# Editing a minibinder against a plant phosphotransfer protein

The starting design is a 90-residue minibinder that lays its second and third helices across a largely helical face of its target, a histidine-containing phosphotransfer protein from flowering plants (Mesangiospermae). Every structure and outcome here is a computed prediction, untested by experiment.

Target sequence: MQRQVALIKQSLFDQGYLDEQFMELEELQDDANPNFVEEVSALYFKDSARLINNIDQALERGSFDFNRLDSYMHQFKGSSTSIGASKVKAECTTFREYCRAGNAEGCLRTFQQLKKEHSTLRKKLEHYFQLARQAGPKETARRPK

Starting binder: NLEEILEILKERFKDGATIFIIEIEYLIEELERLQKNGSSKEEIEQAKNRLIRVIKMLIKVYNKEFGDDDDDDEDGEELLEKFEEMIEED

The two are predicted to dock like this:
Amino acid sequence: MQRQVALIKQSLFDQGYLDEQFMELEELQDDANPNFVEEVSALYFKDSARLINNIDQALERGSFDFNRLDSYMHQFKGSSTSIGASKVKAECTTFREYCRAGNAEGCLRTFQQLKKEHSTLRKKLEHYFQLARQAGPKETARRPK
Amino acid sequence: NLEEILEILKERFKDGATIFIIEIEYLIEELERLQKNGSSKEEIEQAKNRLIRVIKMLIKVYNKEFGDDDDDDEDGEELLEKFEEMIEED
Repeated sequence: MQRQVALIKQSLFDQGYLDEQFMELEELQDDANPNFVEEVSALYFKDSARLINNIDQALERGSFDFNRLDSYMHQFKGSSTSIGASKVKAECTTFREYCRAGNAEGCLRTFQQLKKEHSTLRKKLEHYFQLARQAGPKETARRPK
Repeated sequence: NLEEILEILKERFKDGATIFIIEIEYLIEELERLQKNGSSKEEIEQAKNRLIRVIKMLIKVYNKEFGDDDDDDEDGEELLEKFEEMIEED
């Protein structure tokens, strides 16, 4: 079980979905907070879903406020860096370049790719955490939310 | 003063460190609860250490991604030392 979990995690790094920052989060996890990495990941997906919704609405209006879009992507990039979501972070970087260039078509294409990579990462991490729970210890203190 | 730490972090890092700020707020609330309830010295020290480690990671991650000395205050290590002193105060 632990070997299988390790192989799945290695695959996420090999495919570029995660970078070393994810391992830095794992170093903070201990017996007193045994679900830390999963909890931080859940916060990331809640926050990034909010950002995606805001960007969707901004893009639907047909008038492009590139400063506002860049501000959302600054937040998205910071959150993605915090958990080591390297593929999503790369799309945030590309989107910001298009914002600075005033390139609406590039922003639209990049945002679609970003949502795809984000959705894929979410599913892969849900699977990883499901298997990690099967292999790991139980009896954890839950966060009050 | 633990609430002062949170205020400084929110003002300095909020746009690029939201995930860690949320986590730090939770850890501050837990540390305050343990202190109020008279929890063991070991439990309180563990909570202090966890808070310090997450603050350290916030500063490290933010500087890695957005590190631009033009906008920053002093050294991130100096800021961490200040927070460590504030946390060690009762």

On binder helix 2, I19 nestles against target L43, Y44, D47 and S79, while F20 meets target L25 and S82. On helix 3, V54, M57 and V61 add nonpolar contact, K60 pairs with target E24, and E65 pairs with target K77 and K89. Each step edits the current lead, initially this design, and only an improvement is carried forward.

## Step 1: D15T and R50W

Versus the current lead, the D15T and R50W variant is predicted to bind about equally well, so neither edit is kept. In a binder loop, T15 hydrogen-bonds to target H74, which D15 only grazes. On helix 3, W50 lies against target L28, N33 and F36, where arginine makes little contact. The added contacts bring no clear benefit.

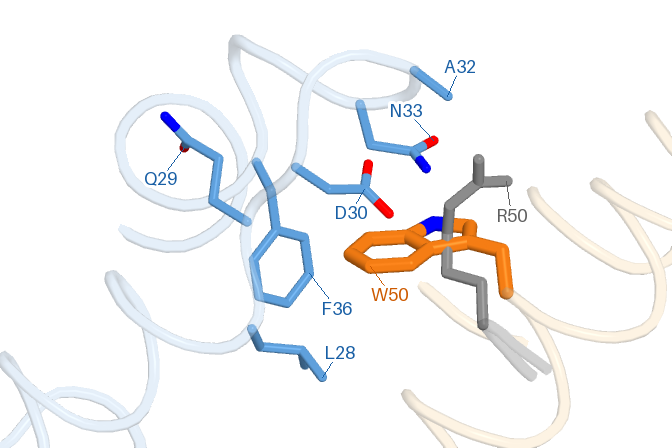
Binder R50W, with the old side chain gray, the new one orange, and target residues including L28, N33 and F36 blue. Each close-up shows one of several predicted models, with close polar atoms joined by dashes; the discussion ignores those that don't recur across predictions.

## Step 2: Y26R and V54A

With Y26R and V54A, the binder is predicted to hold the target far less firmly. On helix 2, Y26 rests on target R143 and P144, whereas arginine only brushes target L43. On helix 3, alanine gives up valine's contact with target F36. Lost packing is a plausible cause, though the edits cannot be separated.

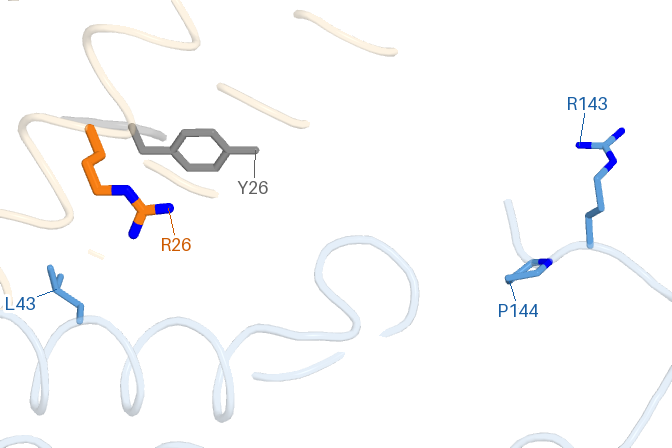
Binder Y26R with target L43, R143 and P144.

## Step 3: E23M and Y26L

E23M and Y26L, both on helix 2, make little difference to predicted binding. M23 trades a salt bridge with target R143 for nonpolar contact spanning target L25, F36 and V40. L26 loses tyrosine's contacts with the target's tail, which suggests that these are dispensable or that methionine compensates.

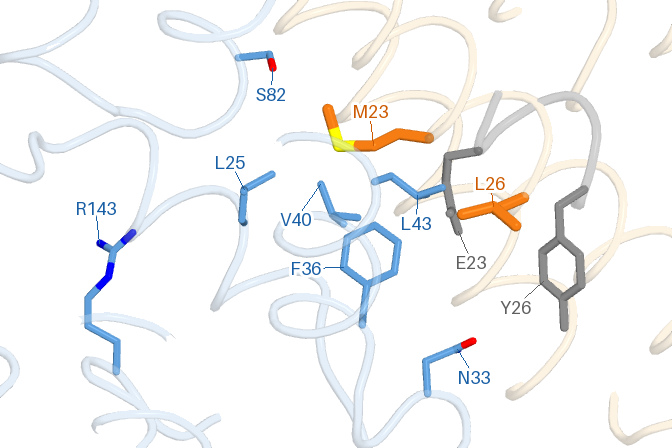
Binder E23M and Y26L with target L25, F36, V40, L43 and R143.

## Step 4: F20E and V61L

The computed binding verdict on F20E and V61L is much worse. In the lead, F20 covers target L25 and S82, and V61 sits on target T81 and S82. The variant cannot be placed reliably, so its contacts are unknown. A charge beside the target's leucine could be costly, as could a bulkier residue at binder position 61.

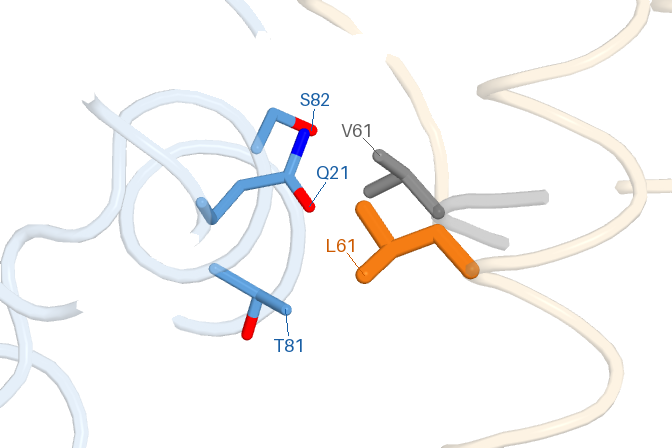
Binder V61L with target Q21, T81 and S82.

## Step 5: F20L

The F20L variant is expected to be about as good a binder as the current lead. Leucine stays on target S82 but no longer reaches L25, while binder R50 picks up a salt bridge with target D30. An aromatic ring appears optional here when the replacement is still hydrophobic.

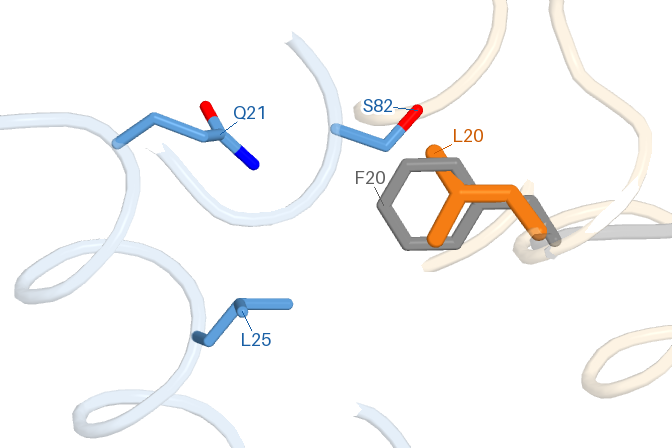
Binder F20L with target Q21, L25 and S82.

## Step 6: I19L and E23N

With I19L and E23N, the modelled hold is far weaker. L19 keeps most of isoleucine's neighbours, exchanging target D47 for S82. The shorter N23 loses the bridge to target R143 and scarcely reaches F36. Binder F20 also leaves target L25, so the pair may disturb how helix 2 settles.

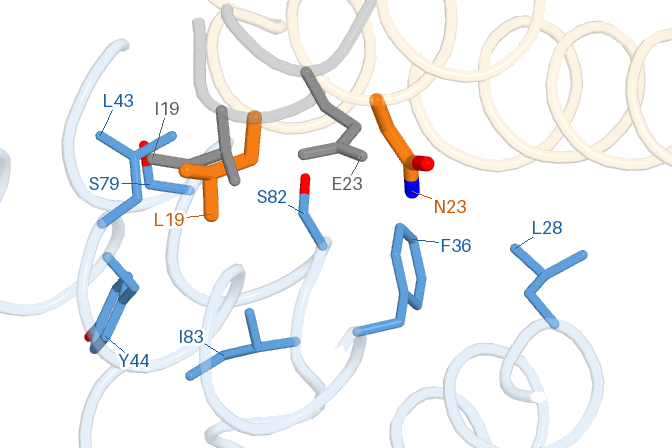
Binder I19L and E23N with target F36, L43, Y44, S79 and S82.

## Step 7: G16R and F66Y

G16R and F66Y are predicted to make binding far worse. In the lead, loop residue G16 skims target H74 and G78, and F66 on helix 3 rests against the same pair. No dependable bound arrangement emerges for the variant. Both edits add bulk and polarity at one patch, so crowding is a reasonable guess.

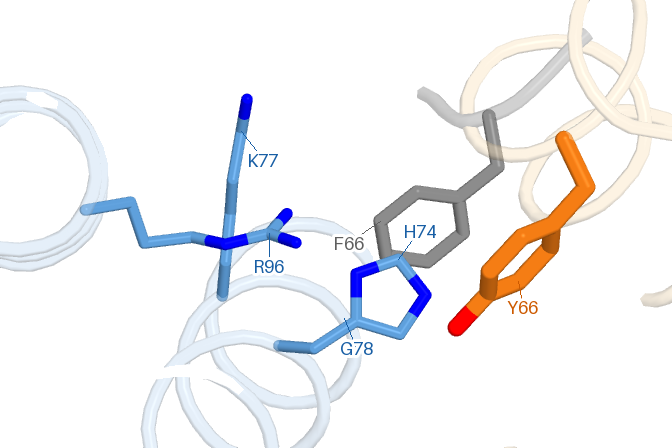
Binder F66Y with target H74, K77, G78 and R96.

## Step 8: D15P

For D15P, predicted binding worsens sharply. Proline makes fuller contact with target H74 than aspartate does, but binder I19 loses target S79 and binder F66 loses target G78. Proline restricts the backbone, and may bend this loop in a way that unseats other residues.

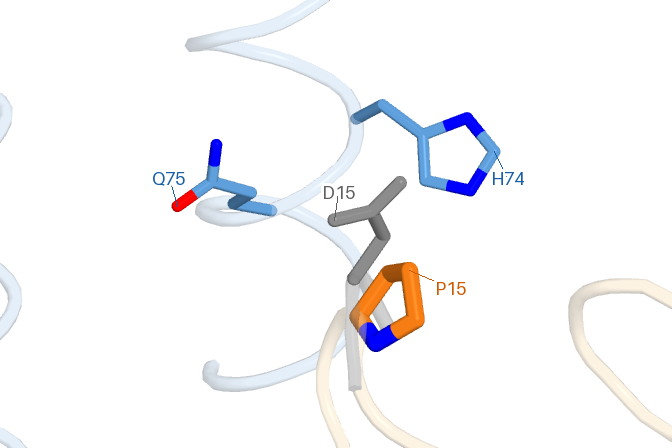
Binder D15P with target H74 and Q75.

## Step 9: T18R and E30R

Versus the current lead, the T18R and E30R variant is predicted to be the stronger binder, and it becomes the new lead. On helix 2, T18 hardly reaches target D47. The longer, positive R18 forms a salt bridge with it and leans on target Q75, despite the like charge of target R50 nearby. Binder position 30 has no steady contact before or after, while the binder's own R50 gains contact with target L28 and N33. The salt bridge is an attractive explanation, but both edits make an acidic binder less negative, and neither is tested alone here.

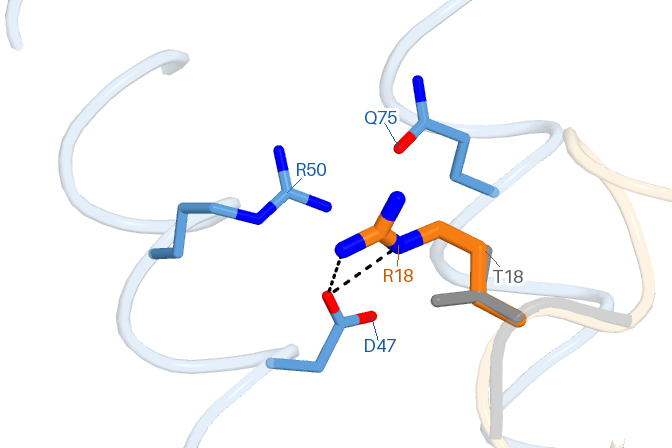
Binder T18R with target D47, R50 and Q75.

## Step 10: R50H

With R50H, the binder is predicted to hold the target more firmly, and the edit joins T18R and E30R in the lead. The outgoing arginine touches target L28 and N33, hydrogen-bonds to the L28 backbone and pairs with target D30. Histidine gives up those polar bonds but fits against target L28, N33 and F36. Binder R30 now hydrogen-bonds to target N33, and binder V54 gains contact with target F36. A compact ring may let both helices settle better. Tryptophan reaches the same residues without benefit in step 1, so size or the accompanying edits may matter.

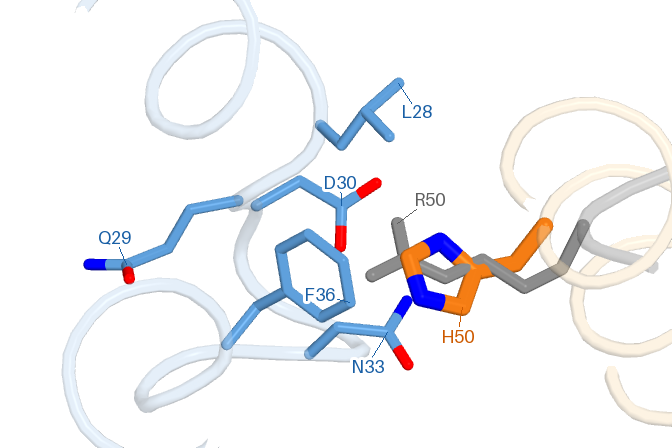
Binder R50H with target L28, D30, N33 and F36.

## Step 11: G16L and I22D

G16L and I22D make computed binding far worse. L16 finds no steady partner where glycine lies near target H74 and G78. On helix 2, D22 still touches target L43, but sets a carboxylate against a hydrophobic side chain. That mismatch, the loss of glycine's flexibility, or both could be responsible.

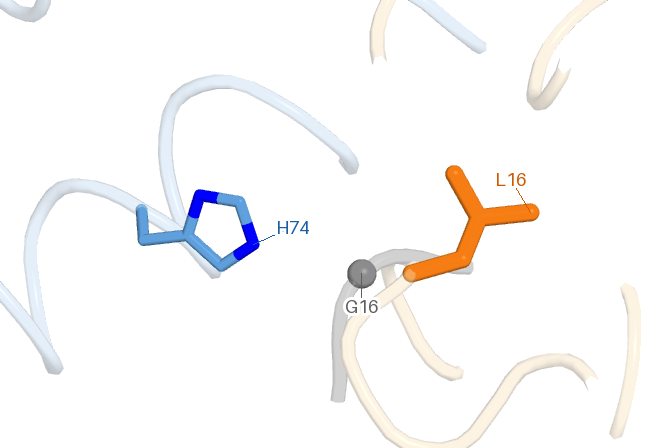
Binder G16L with target H74.

## Step 12: D15E

The predicted binding verdict on D15E is steady, and the lead keeps aspartate. In the current lead D15 rests against target Q75, and glutamate does likewise. The loop seems to accept a longer side chain of the same charge.

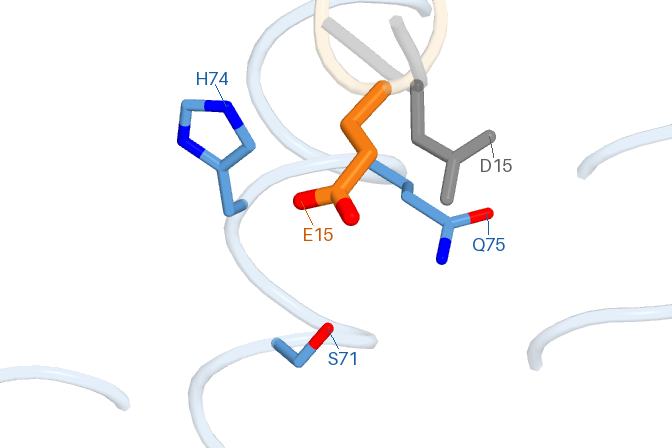
Binder D15E with target S71, H74 and Q75.

## Step 13: D15E and K64E

The D15E and K64E variant is expected to bind about as well as the current lead. E15 again preserves the contact with target Q75. Position 64 on helix 3 has no lasting target contact as lysine or glutamate, which probably explains why reversing its charge matters so little.

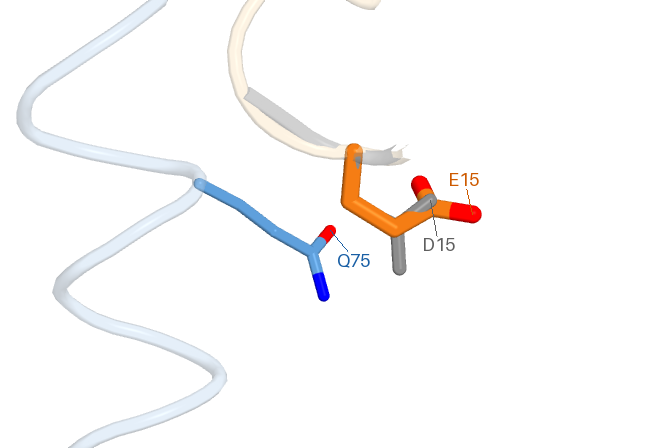
Binder D15E with target Q75.

## Step 14: R18D

With R18D, the binder is predicted to hold the target less firmly. Aspartate hydrogen-bonds to target S82, but arginine's salt bridge to target D47 and its packing on target D47 and R50 disappear. This single edit supports the inference that a long, positive side chain suits the position.

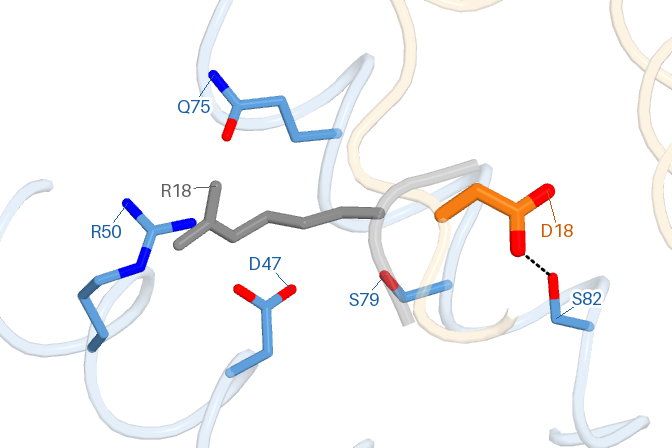
Binder R18D with target D47, R50, Q75 and S82.

## Step 15: K60R

K60R leaves modelled binding essentially unchanged. On helix 3, lysine's salt bridge with target E24 gives way to a hydrogen bond from arginine to target Q21, and binder V61 slips off target S82. One polar contact may roughly replace the other.

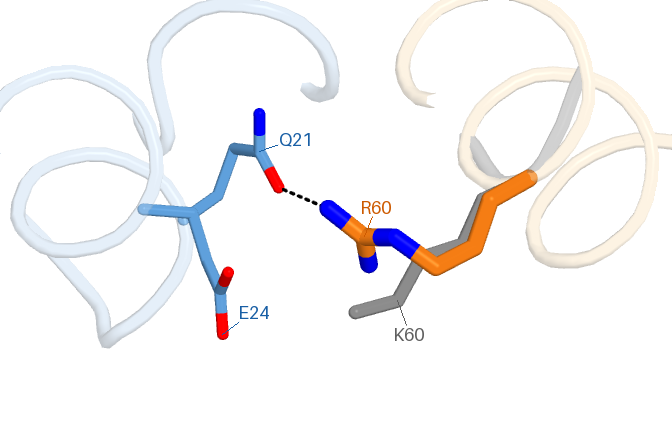
Binder K60R with target Q21 and E24.

## Step 16: E23Y and A47Q

For E23Y and A47Q, predicted binding stays about level. Y23 keeps target F36 and V40, adds L43, and removes a negative charge beside target E39. On helix 3, Q47 hydrogen-bonds to target N33 and the A32 backbone, where alanine has no steady contact. Binder I19 loses target D47, but the contacts do not clearly explain why the gains yield nothing.

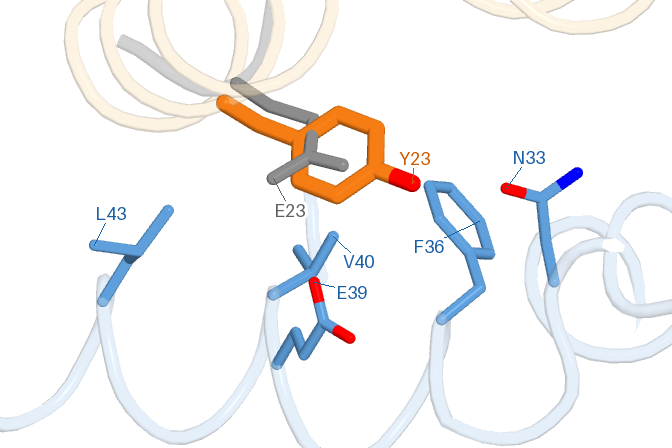
Binder E23Y with target F36, E39, V40 and L43.

## Step 17: G16H and F20E

Versus the current lead, the G16H and F20E variant is predicted to be the weaker binder. H16 gains a hydrogen bond to target H74, and E20 makes one to target S82, but phenylalanine's packing on target L25 and S82 is gone. The new bonds may not repay the cost of drawing a charge out of water. As in step 4, F20E has a companion edit, so the blame is uncertain.

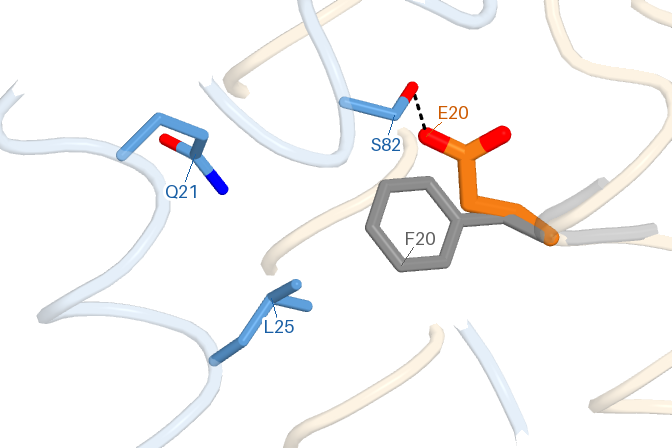
Binder F20E with target Q21, L25 and S82.

## Step 18: I19V

With I19V, the binder is expected to hold the target about as firmly. Valine retains target L43, Y44 and S82 and exchanges D47 for S79. Like isoleucine, it branches close to the backbone. That shape may suit the site, although leucine is never tested alone for comparison.

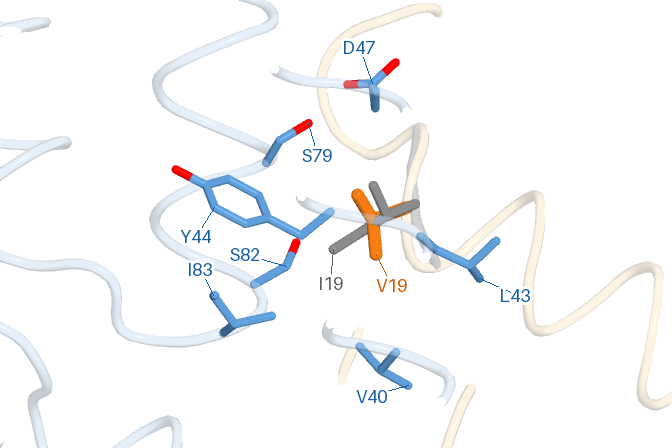
Binder I19V with target L43, Y44, D47, S79 and S82.

## Step 19: E23W and R30Y

E23W and R30Y are predicted to make binding worse. W23 lies on target F36, E39 and L43 but loses V40, while Y30 lacks arginine's hydrogen bond to target N33. Tryptophan may be too bulky, or the lost bond and positive charge may matter.

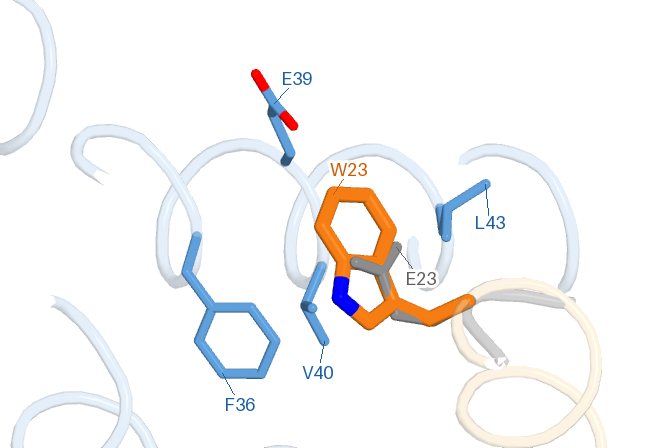
Binder E23W with target F36, E39, V40 and L43.

## The final design

The best design overall is the lead from step 10, carrying T18R, E30R and R50H. It is predicted to bind far better than the start, and its interface is modelled with confidence.

Final binder: NLEEILEILKERFKDGARIFIIEIEYLIERLERLQKNGSSKEEIEQAKNHLIRVIKMLIKVYNKEFGDDDDDDEDGEELLEKFEEMIEED

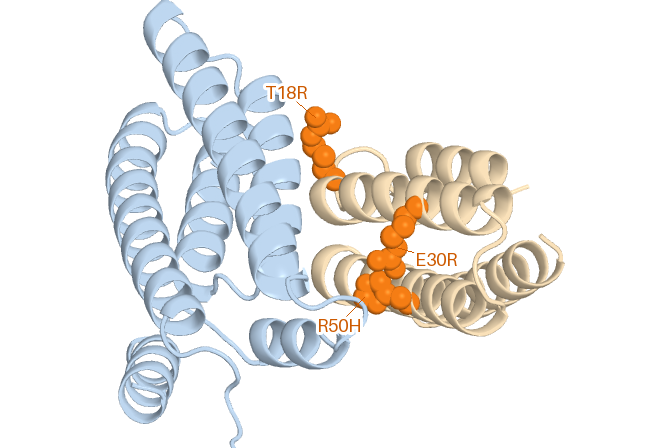
The final complex, with the target pale blue, the binder pale orange, and side chains that differ from the start as orange spheres.

## What this target wants from a binder

The predictions favor a hydrophobic centre: isoleucine or valine at binder position 19 against target L43 and Y44, phenylalanine or leucine at 20 against target S82, and I22 on target L43. Binder V54, M57 and V61 extend this surface over target F36, L28 and T81, respectively.

Around that centre, they favor arginine at binder position 18, facing target D47, and histidine at 50, against target L28, N33 and F36. Binder R30 reaches target N33, though its separate contribution is unknown. Lysine or arginine serves at binder position 60, and the unedited E65 complements target K77 and K89. Binder position 23 accepts glutamate and, in paired edits, methionine or tyrosine beside target F36.

The predictions argue directly against proline at binder position 15 and aspartate at 18. Less certainly, because the evidence comes from paired edits, they discourage replacing G16, placing acids at 20 or 22, shrinking V54, and using asparagine or tryptophan at 23. Overall, they favor preserving the nonpolar centre and the loop's backbone while matching charge and shape at the rim.